# A nanobody against an Amycolatopsis anti-sigma factor antagonist

The target, an anti-sigma factor antagonist from Amycolatopsis: MTGVPLLGPDPDEPLAGPREDLVVSVRAIEGAQVLTVEGTVDIRTAARLSEAVTEVMARRPARVVIDLTAVDFLASAGLHVLLVAQHAAGEHTLLRVVATGPSLRSLSLTALDEVLAVYPTLSDATGS

The starting nanobody, numbered sequentially along the chain: EVQLVESGGGLVQAGGSLRLSCVASGIMTDDQAYAWYRQPPGNERDWVATIYNDFTHEADSVKGRFTVSRDNAKNTLYLQMNSLEPEDTATYYCWDFDNDIWGQGTLVTVSS

A model of the two together, with the target as the first chain:
Amino acid sequence: MTGVPLLGPDPDEPLAGPREDLVVSVRAIEGAQVLTVEGTVDIRTAARLSEAVTEVMARRPARVVIDLTAVDFLASAGLHVLLVAQHAAGEHTLLRVVATGPSLRSLSLTALDEVLAVYPTLSDATGS
Amino acid sequence: EVQLVESGGGLVQAGGSLRLSCVASGIMTDDQAYAWYRQPPGNERDWVATIYNDFTHEADSVKGRFTVSRDNAKNTLYLQMNSLEPEDTATYYCWDFDNDIWGQGTLVTVSS
Repeated sequence: MTGVPLLGPDPDEPLAGPREDLVVSVRAIEGAQVLTVEGTVDIRTAARLSEAVTEVMARRPARVVIDLTAVDFLASAGLHVLLVAQHAAGEHTLLRVVATGPSLRSLSLTALDEVLAVYPTLSDATGS
Repeated sequence: EVQLVESGGGLVQAGGSLRLSCVASGIMTDDQAYAWYRQPPGNERDWVATIYNDFTHEADSVKGRFTVSRDNAKNTLYLQMNSLEPEDTATYYCWDFDNDIWGQGTLVTVSS
């Protein structure tokens, strides 16, 4: 669901928790920093993804994996974050992207899957 | 409400050049991604080029010959096509990625 809160209060409906239109979590897996992205990446949420990627890249890890398999919608603002990430990775950090469904469709229709190293599963992206 | 209209297609000899235009009815900003696709006769649509902000990416088959650009003040996306070959014959479409809107297409025919 996009990050728009409920339209008008419903007295029988509990207040929504923290913003849940984008969740980014980071974990280390054997020499890789894995960012798991859930929800919608668009102009309203891309800054949160960009901040997380920037923090990870500042550590100069050997590998970064951005897992987009739980992304419901990937707009151009999200594609831009991935391109900036690829530039920031340079020759020091190996950047890999995991994408299926909606996220893979967005990458394929813009042909950014030819610019980024895209994998169908997290295990493929973390392998060898 | 938002519409994209391509123009600039036509008949051109091999080796020639054309510049296609795509005018958006809405405001065009650097925060929007646009692409050109083409559909050769009897075939599926193939990606040609993408532009977002200062980033551009062209298909290998047209790299060095085609350049995508835009002029936000004119709400216009361009495709400069040089060194045209008969294999470039197709209907060319512009596409607004974020709104999933296609133009109606402009036909380019390259004669040998």

All structures and binding outcomes here were computed rather than measured.

## CDR2 against the target's helices

T50E: predicted binding deteriorated sharply versus the starting design. In CDR2, T50 had rested on target T110 and hydrogen-bonded to its backbone. With glutamate, no reliable complex emerged, perhaps because a longer, charged side chain could not fit that close contact.

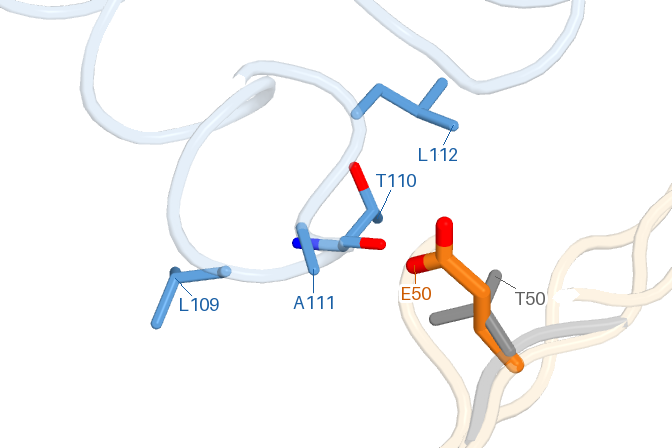
T50E overlaid on the starting pose near target L109, T110, A111 and L112, with the old side chain gray, the new one orange and target residues blue. Here and below, any dashes link polar atoms that lie close in one sampled model; the text goes by what most predictions agree on, which may be fewer bonds.

The Y52F design was scored as beneficial for predicted binding. The CDR2 tyrosine had lain against target S76 and H80, whereas phenylalanine contacted L79, H80, L83 and L112. Losing the hydroxyl probably let the ring settle among these leucines. Binder N53 also gained packing and a hydrogen bond with target H80. This became the working design.

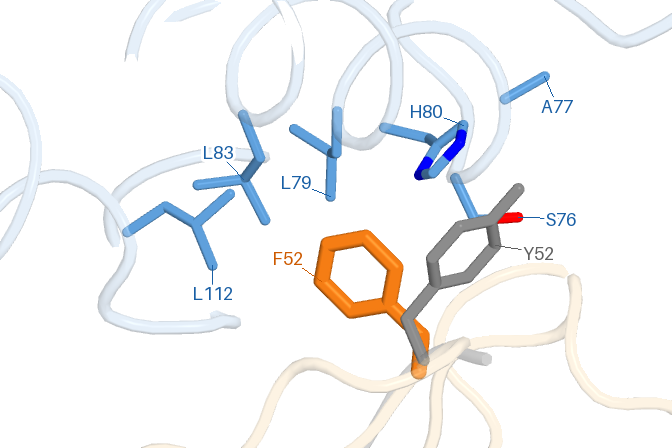
Y52F with target S76, L79, H80, L83 and L112.

## CDR3 and the neighboring loops

A33K/F55Y/F97N was probably a much worse binder, and could not be placed with confidence. A33 in CDR1 had grazed target S76, and F55 in CDR2 had covered target L83 and L112. F97 in CDR3 had spanned target A75, S76, L79, S106 and T110. All three substitutions added polarity, but their effects could not be separated.

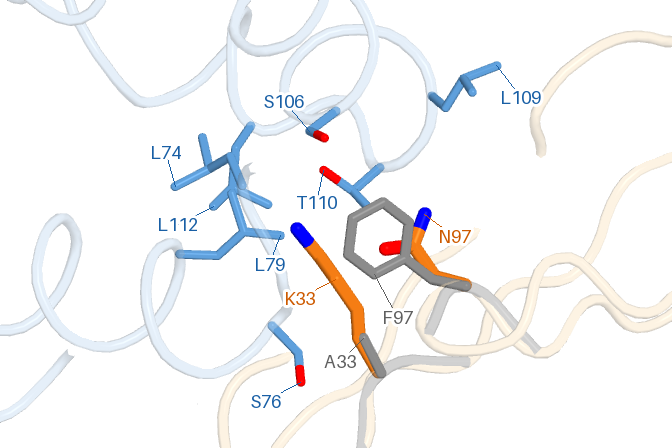
F97N and A33K overlaid on the earlier pose near target S76, L79, S106 and T110.

D31N: modelled binding held steady versus the working design. Both versions of this CDR1 residue hydrogen-bonded to target S76 through their own backbone, which likely explained why the charge mattered little. D31 was kept.

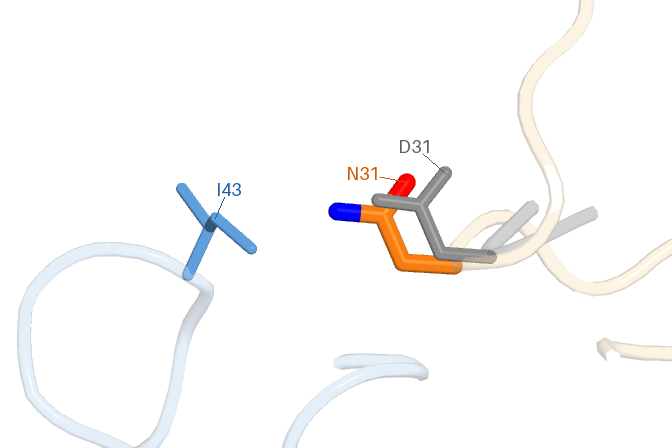
D31N near target I43.

The prediction for F52L/F55I/F97W was strongly detrimental, with no dependable pose. Binder F52 and F55 had shared the target's leucine patch, while F97 had lain between target L79 and T110. The replacements were all hydrophobic, so shape was the likelier problem.

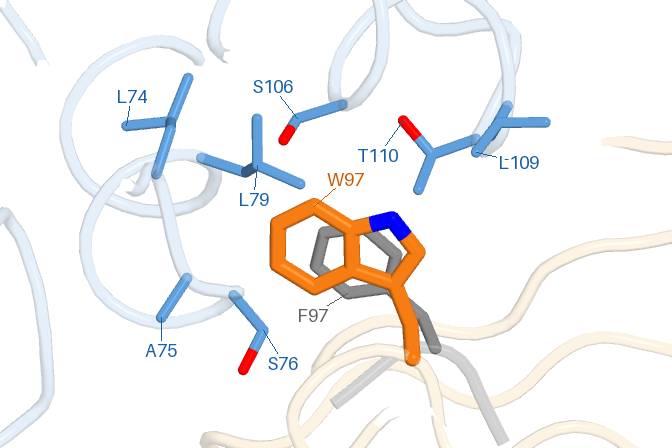
F97W with target A75, S76, L79, S106 and T110.

F55L alone probably bound far more weakly, and its placement was uncertain. Leucine kept the hydrophobic character but apparently could not replace the broad, flat ring against target L83 and L112.

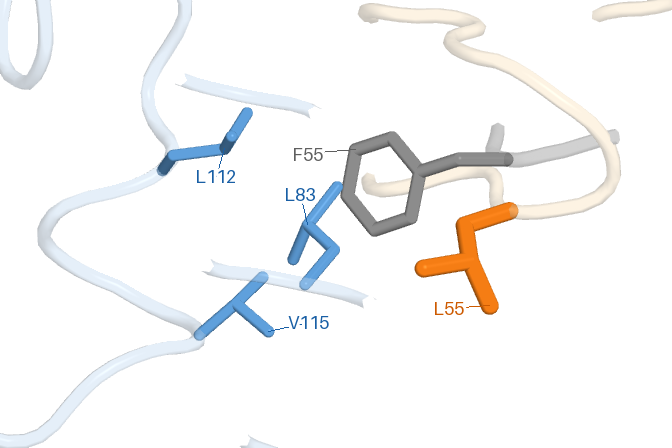
F55L with target L83, L112 and V115.

F97W: computed binding fell steeply versus the working design, and no convincing complex formed. The larger indole may have overfilled the space that phenylalanine had occupied among target A75, L79, S106 and T110.

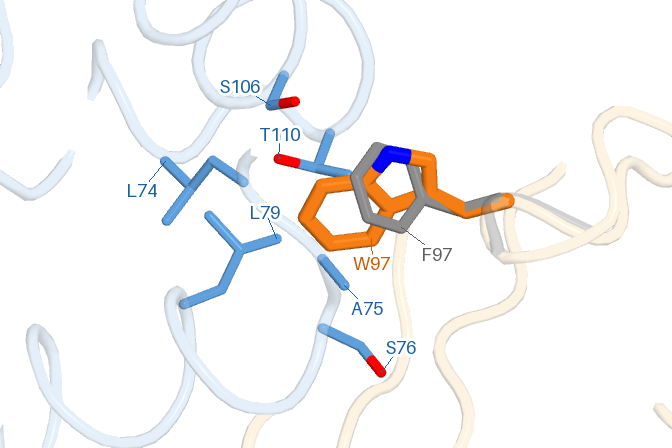
F97W overlaid on the earlier pose near target A75, L79, S106 and T110.

Scoring F55D/H57D/F97Y gave a very unfavorable prediction and no trustworthy pose. H57 in CDR2 had touched target A111 and V115 and hydrogen-bonded to E114. Aspartate there could have repelled E114, while binder D55 would have faced leucines and Y97 added a hydroxyl to a close contact. Any of these may have contributed.

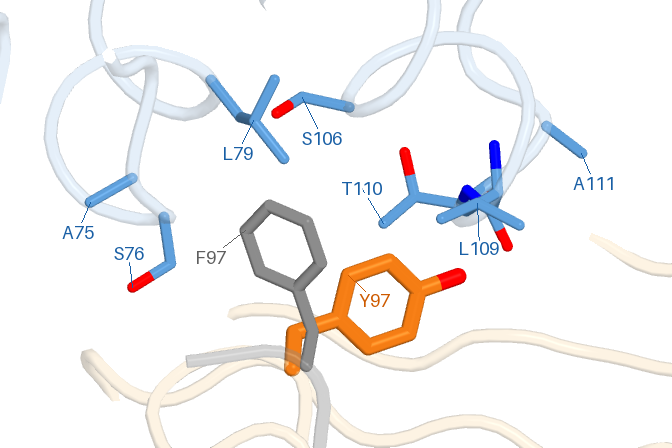
F97Y overlaid on the earlier pose near target A75, L79, S106 and T110.

F97T was probably a far weaker binder. Threonine hydrogen-bonded to target S76 and still touched T110, but lost the ring's contacts with A75, L79 and S106. Binder D98 picked up target A75, yet these gains apparently did not make up for the missing hydrophobic bulk.

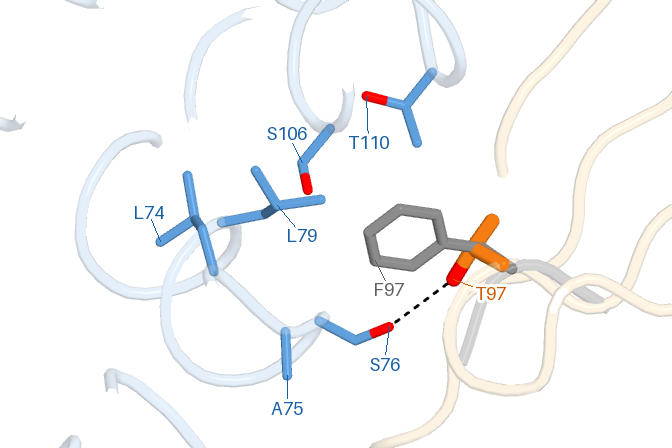
F97T with target A75, S76, L79, S106 and T110.

T50E/F97Y/D98S: predicted binding dropped heavily, leaving no credible pose. D98 in CDR3 had lain against target S76 and hydrogen-bonded to both its backbone and side chain. Since T50E had been very damaging alone, the design said little about serine there or about tyrosine in place of binder F97.

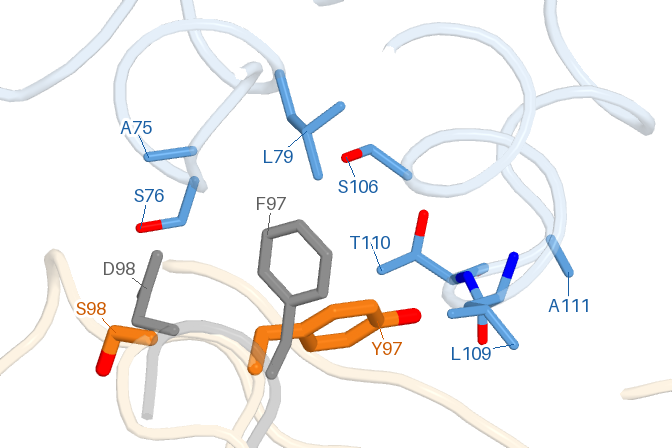
F97Y and D98S overlaid on the earlier pose near target A75, S76, L79 and T110.

## CDR1 beside target S76, and the end of CDR2

The computed verdict on A33T was beneficial. Alanine had only brushed target S76, whereas threonine hydrogen-bonded to it through both backbone and side chain. A small hydroxyl-bearing residue seemed well matched to this serine, even though binder N53 lost its packing on target H80. A33T joined Y52F in the working design.

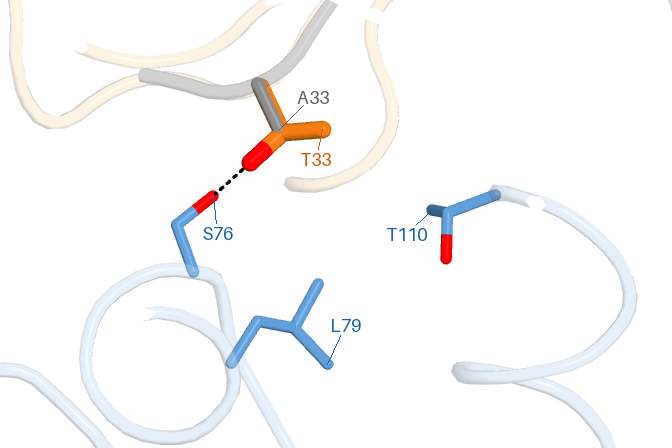
A33T with target S76, L79 and T110.

E58Y was probably neutral for binding. Neither side chain at this CDR2 position made lasting contact with the target, and the substitution was not kept.

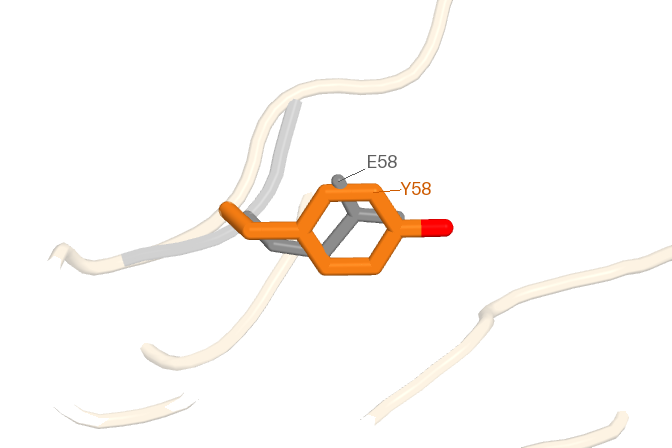
E58Y, with no target residue close enough to be drawn.

H57F: modelled binding deteriorated greatly versus the working design. Phenylalanine gave up the hydrogen bond to target E114 and the contact with A111, lying instead on L83, L112 and V115. Binder F55 lost its own contacts with target L112 and V115, suggesting that the rings competed for one surface. New packing by binder T33 on target T110, and by framework W47 on target E114, did not compensate.

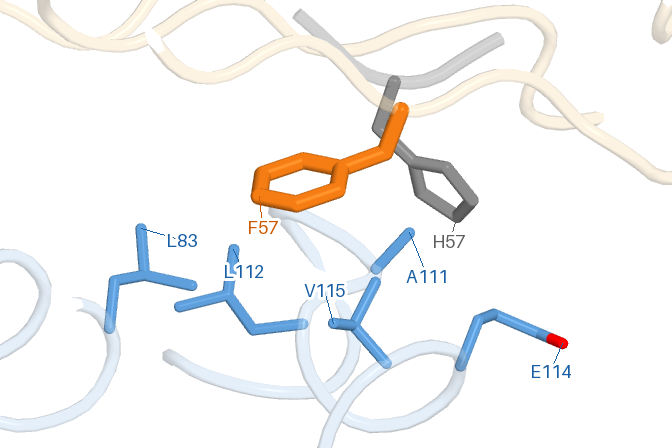
H57F with target L83, A111, L112, E114 and V115.

## Across the three loops

T50G/F55L/F97L was scored as highly detrimental to predicted binding, with no well-defined complex. Glycine removed the side chain that had rested on target T110, and the leucines replaced two well-packed rings. F55L had already been very costly alone, so the roles of the other two stayed unclear.

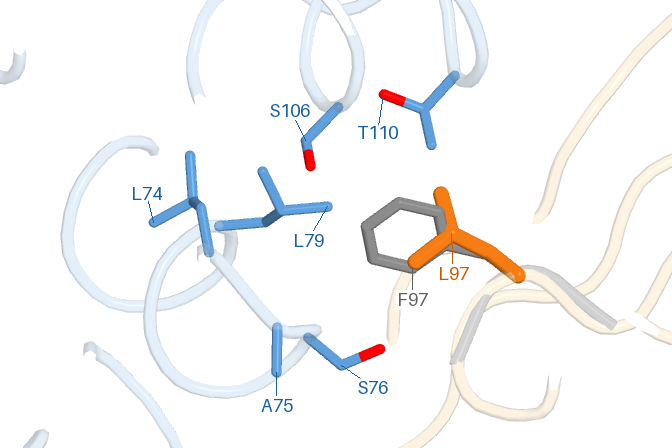
F97L overlaid on the earlier pose near target A75, L79, S106 and T110.

D31N, now alongside binder T33, probably made no difference to binding. Aspartate and asparagine both only skimmed target I43 and S76, and D31 again stayed.

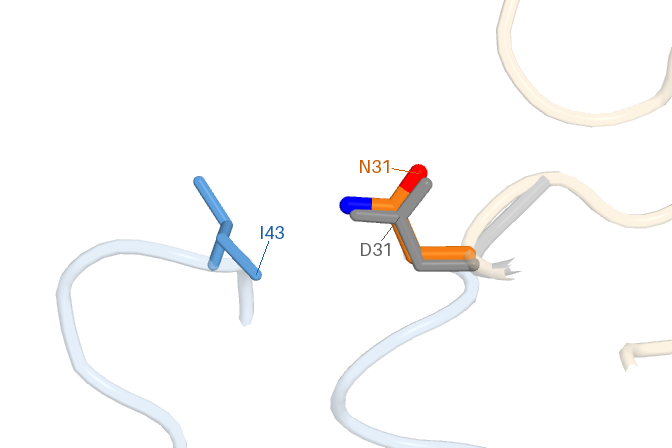
D31N beside target I43.

F55Y/F97Q/D100T: expected binding declined sharply versus the working design. Binder Q97 hydrogen-bonded to target S106 and the L74 backbone, keeping L79 and T110 but losing A75. In CDR3, T100 reached target F73, where D100 had made no steady contact. Framework Y37 gained packing on target L109 and a bond to the S108 backbone. However, binder Y55 lost target V115, and binder H57 lost its bond to target E114. The new contacts apparently counted for less than those disrupted.

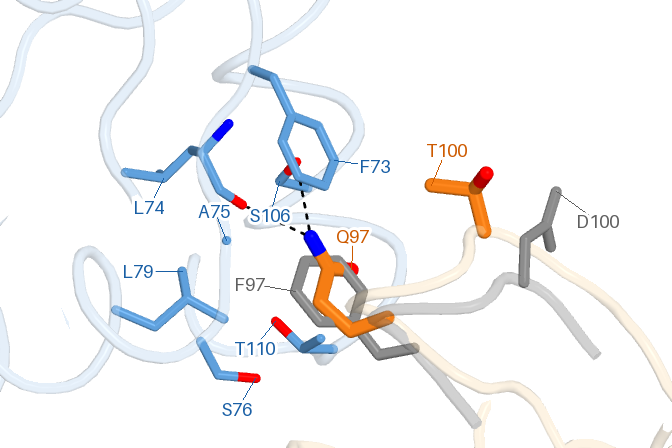
F97Q and D100T with target F73, L74, L79, S106 and T110.

The prediction for D31G/Q32Y/F55Y was detrimental, though less severely. The two CDR1 positions stayed at the fringe, near target S76, before and after substitution. Binder Y55 kept target L83 and L112 but again lost V115, making its hydroxyl a plausible, though unproven, cause.

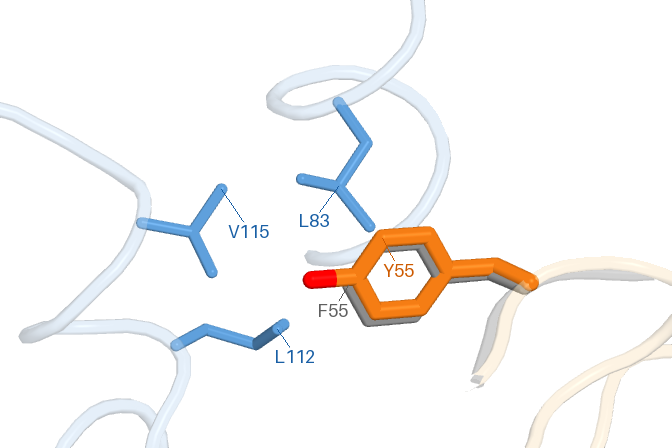
F55Y with target L83, L112 and V115.

F52L/N53F/N99R was probably a much better binder. Binder L52 kept target L79 and H80 but gave up L83 and L112. Next to it, F53 packed against target H80, which N53 had only grazed. In CDR3, neither N99 nor R99 made steady contact. A ring against the histidine may have helped, but no substitution was isolated and the contacts did not fully explain so large a gain. All three were kept.

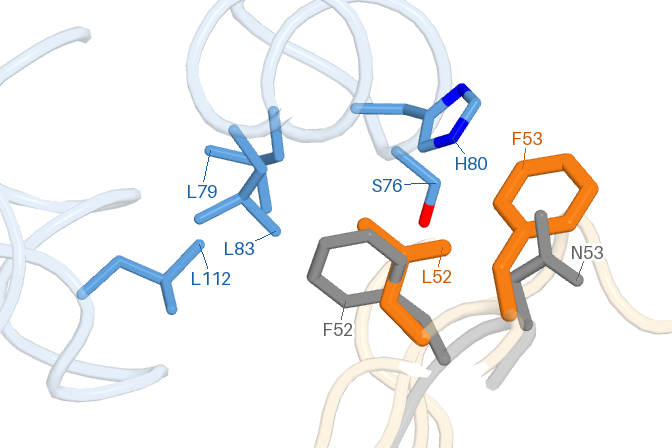
F52L and N53F with target L79, H80, L83 and L112.

## What the predictions favored

The best design carried A33T/Y52L/N53F/N99R relative to the start. It had a confidently modelled interface and was predicted to bind far better.

Its sequence: EVQLVESGGGLVQAGGSLRLSCVASGIMTDDQTYAWYRQPPGNERDWVATILFDFTHEADSVKGRFTVSRDNAKNTLYLQMNSLEPEDTATYYCWDFDRDIWGQGTLVTVSS

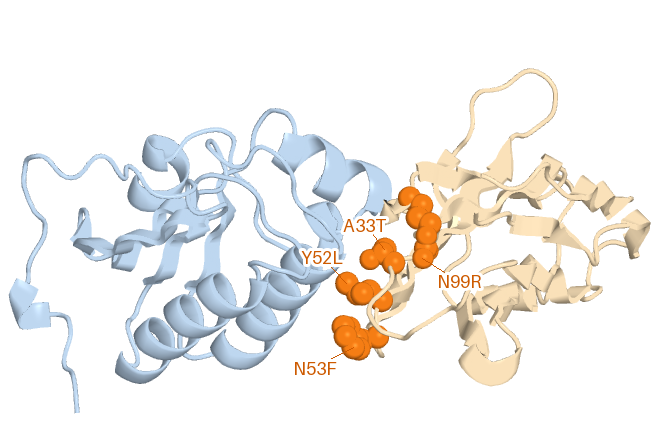
The final complex, with the target pale blue, the binder pale orange and side chains that differ from the start as orange spheres.

The predictions favored phenylalanine at binder position 55, over target L83, L112 and V115, and at 97, against target A75, L79, S106 and T110. Binder position 52 suited a nonpolar side chain facing target L79 and H80, with leucine doing well in the design that also had F53 and R99.

Around that core, the models favored hydrogen-bonding side chains: binder T33 and D98 at target S76, binder T50 at the target T110 backbone, and binder H57 at target E114. Binder Y37 and W95 met target L109, and binder W47 met target A111, although none of these three was varied.

The predictions argued against glutamate at binder position 50, leucine at 55, phenylalanine at 57, and either tryptophan or threonine at 97. Every design that replaced F55 or F97 did worse, while the single substitutions at binder positions 31 and 58 made little difference.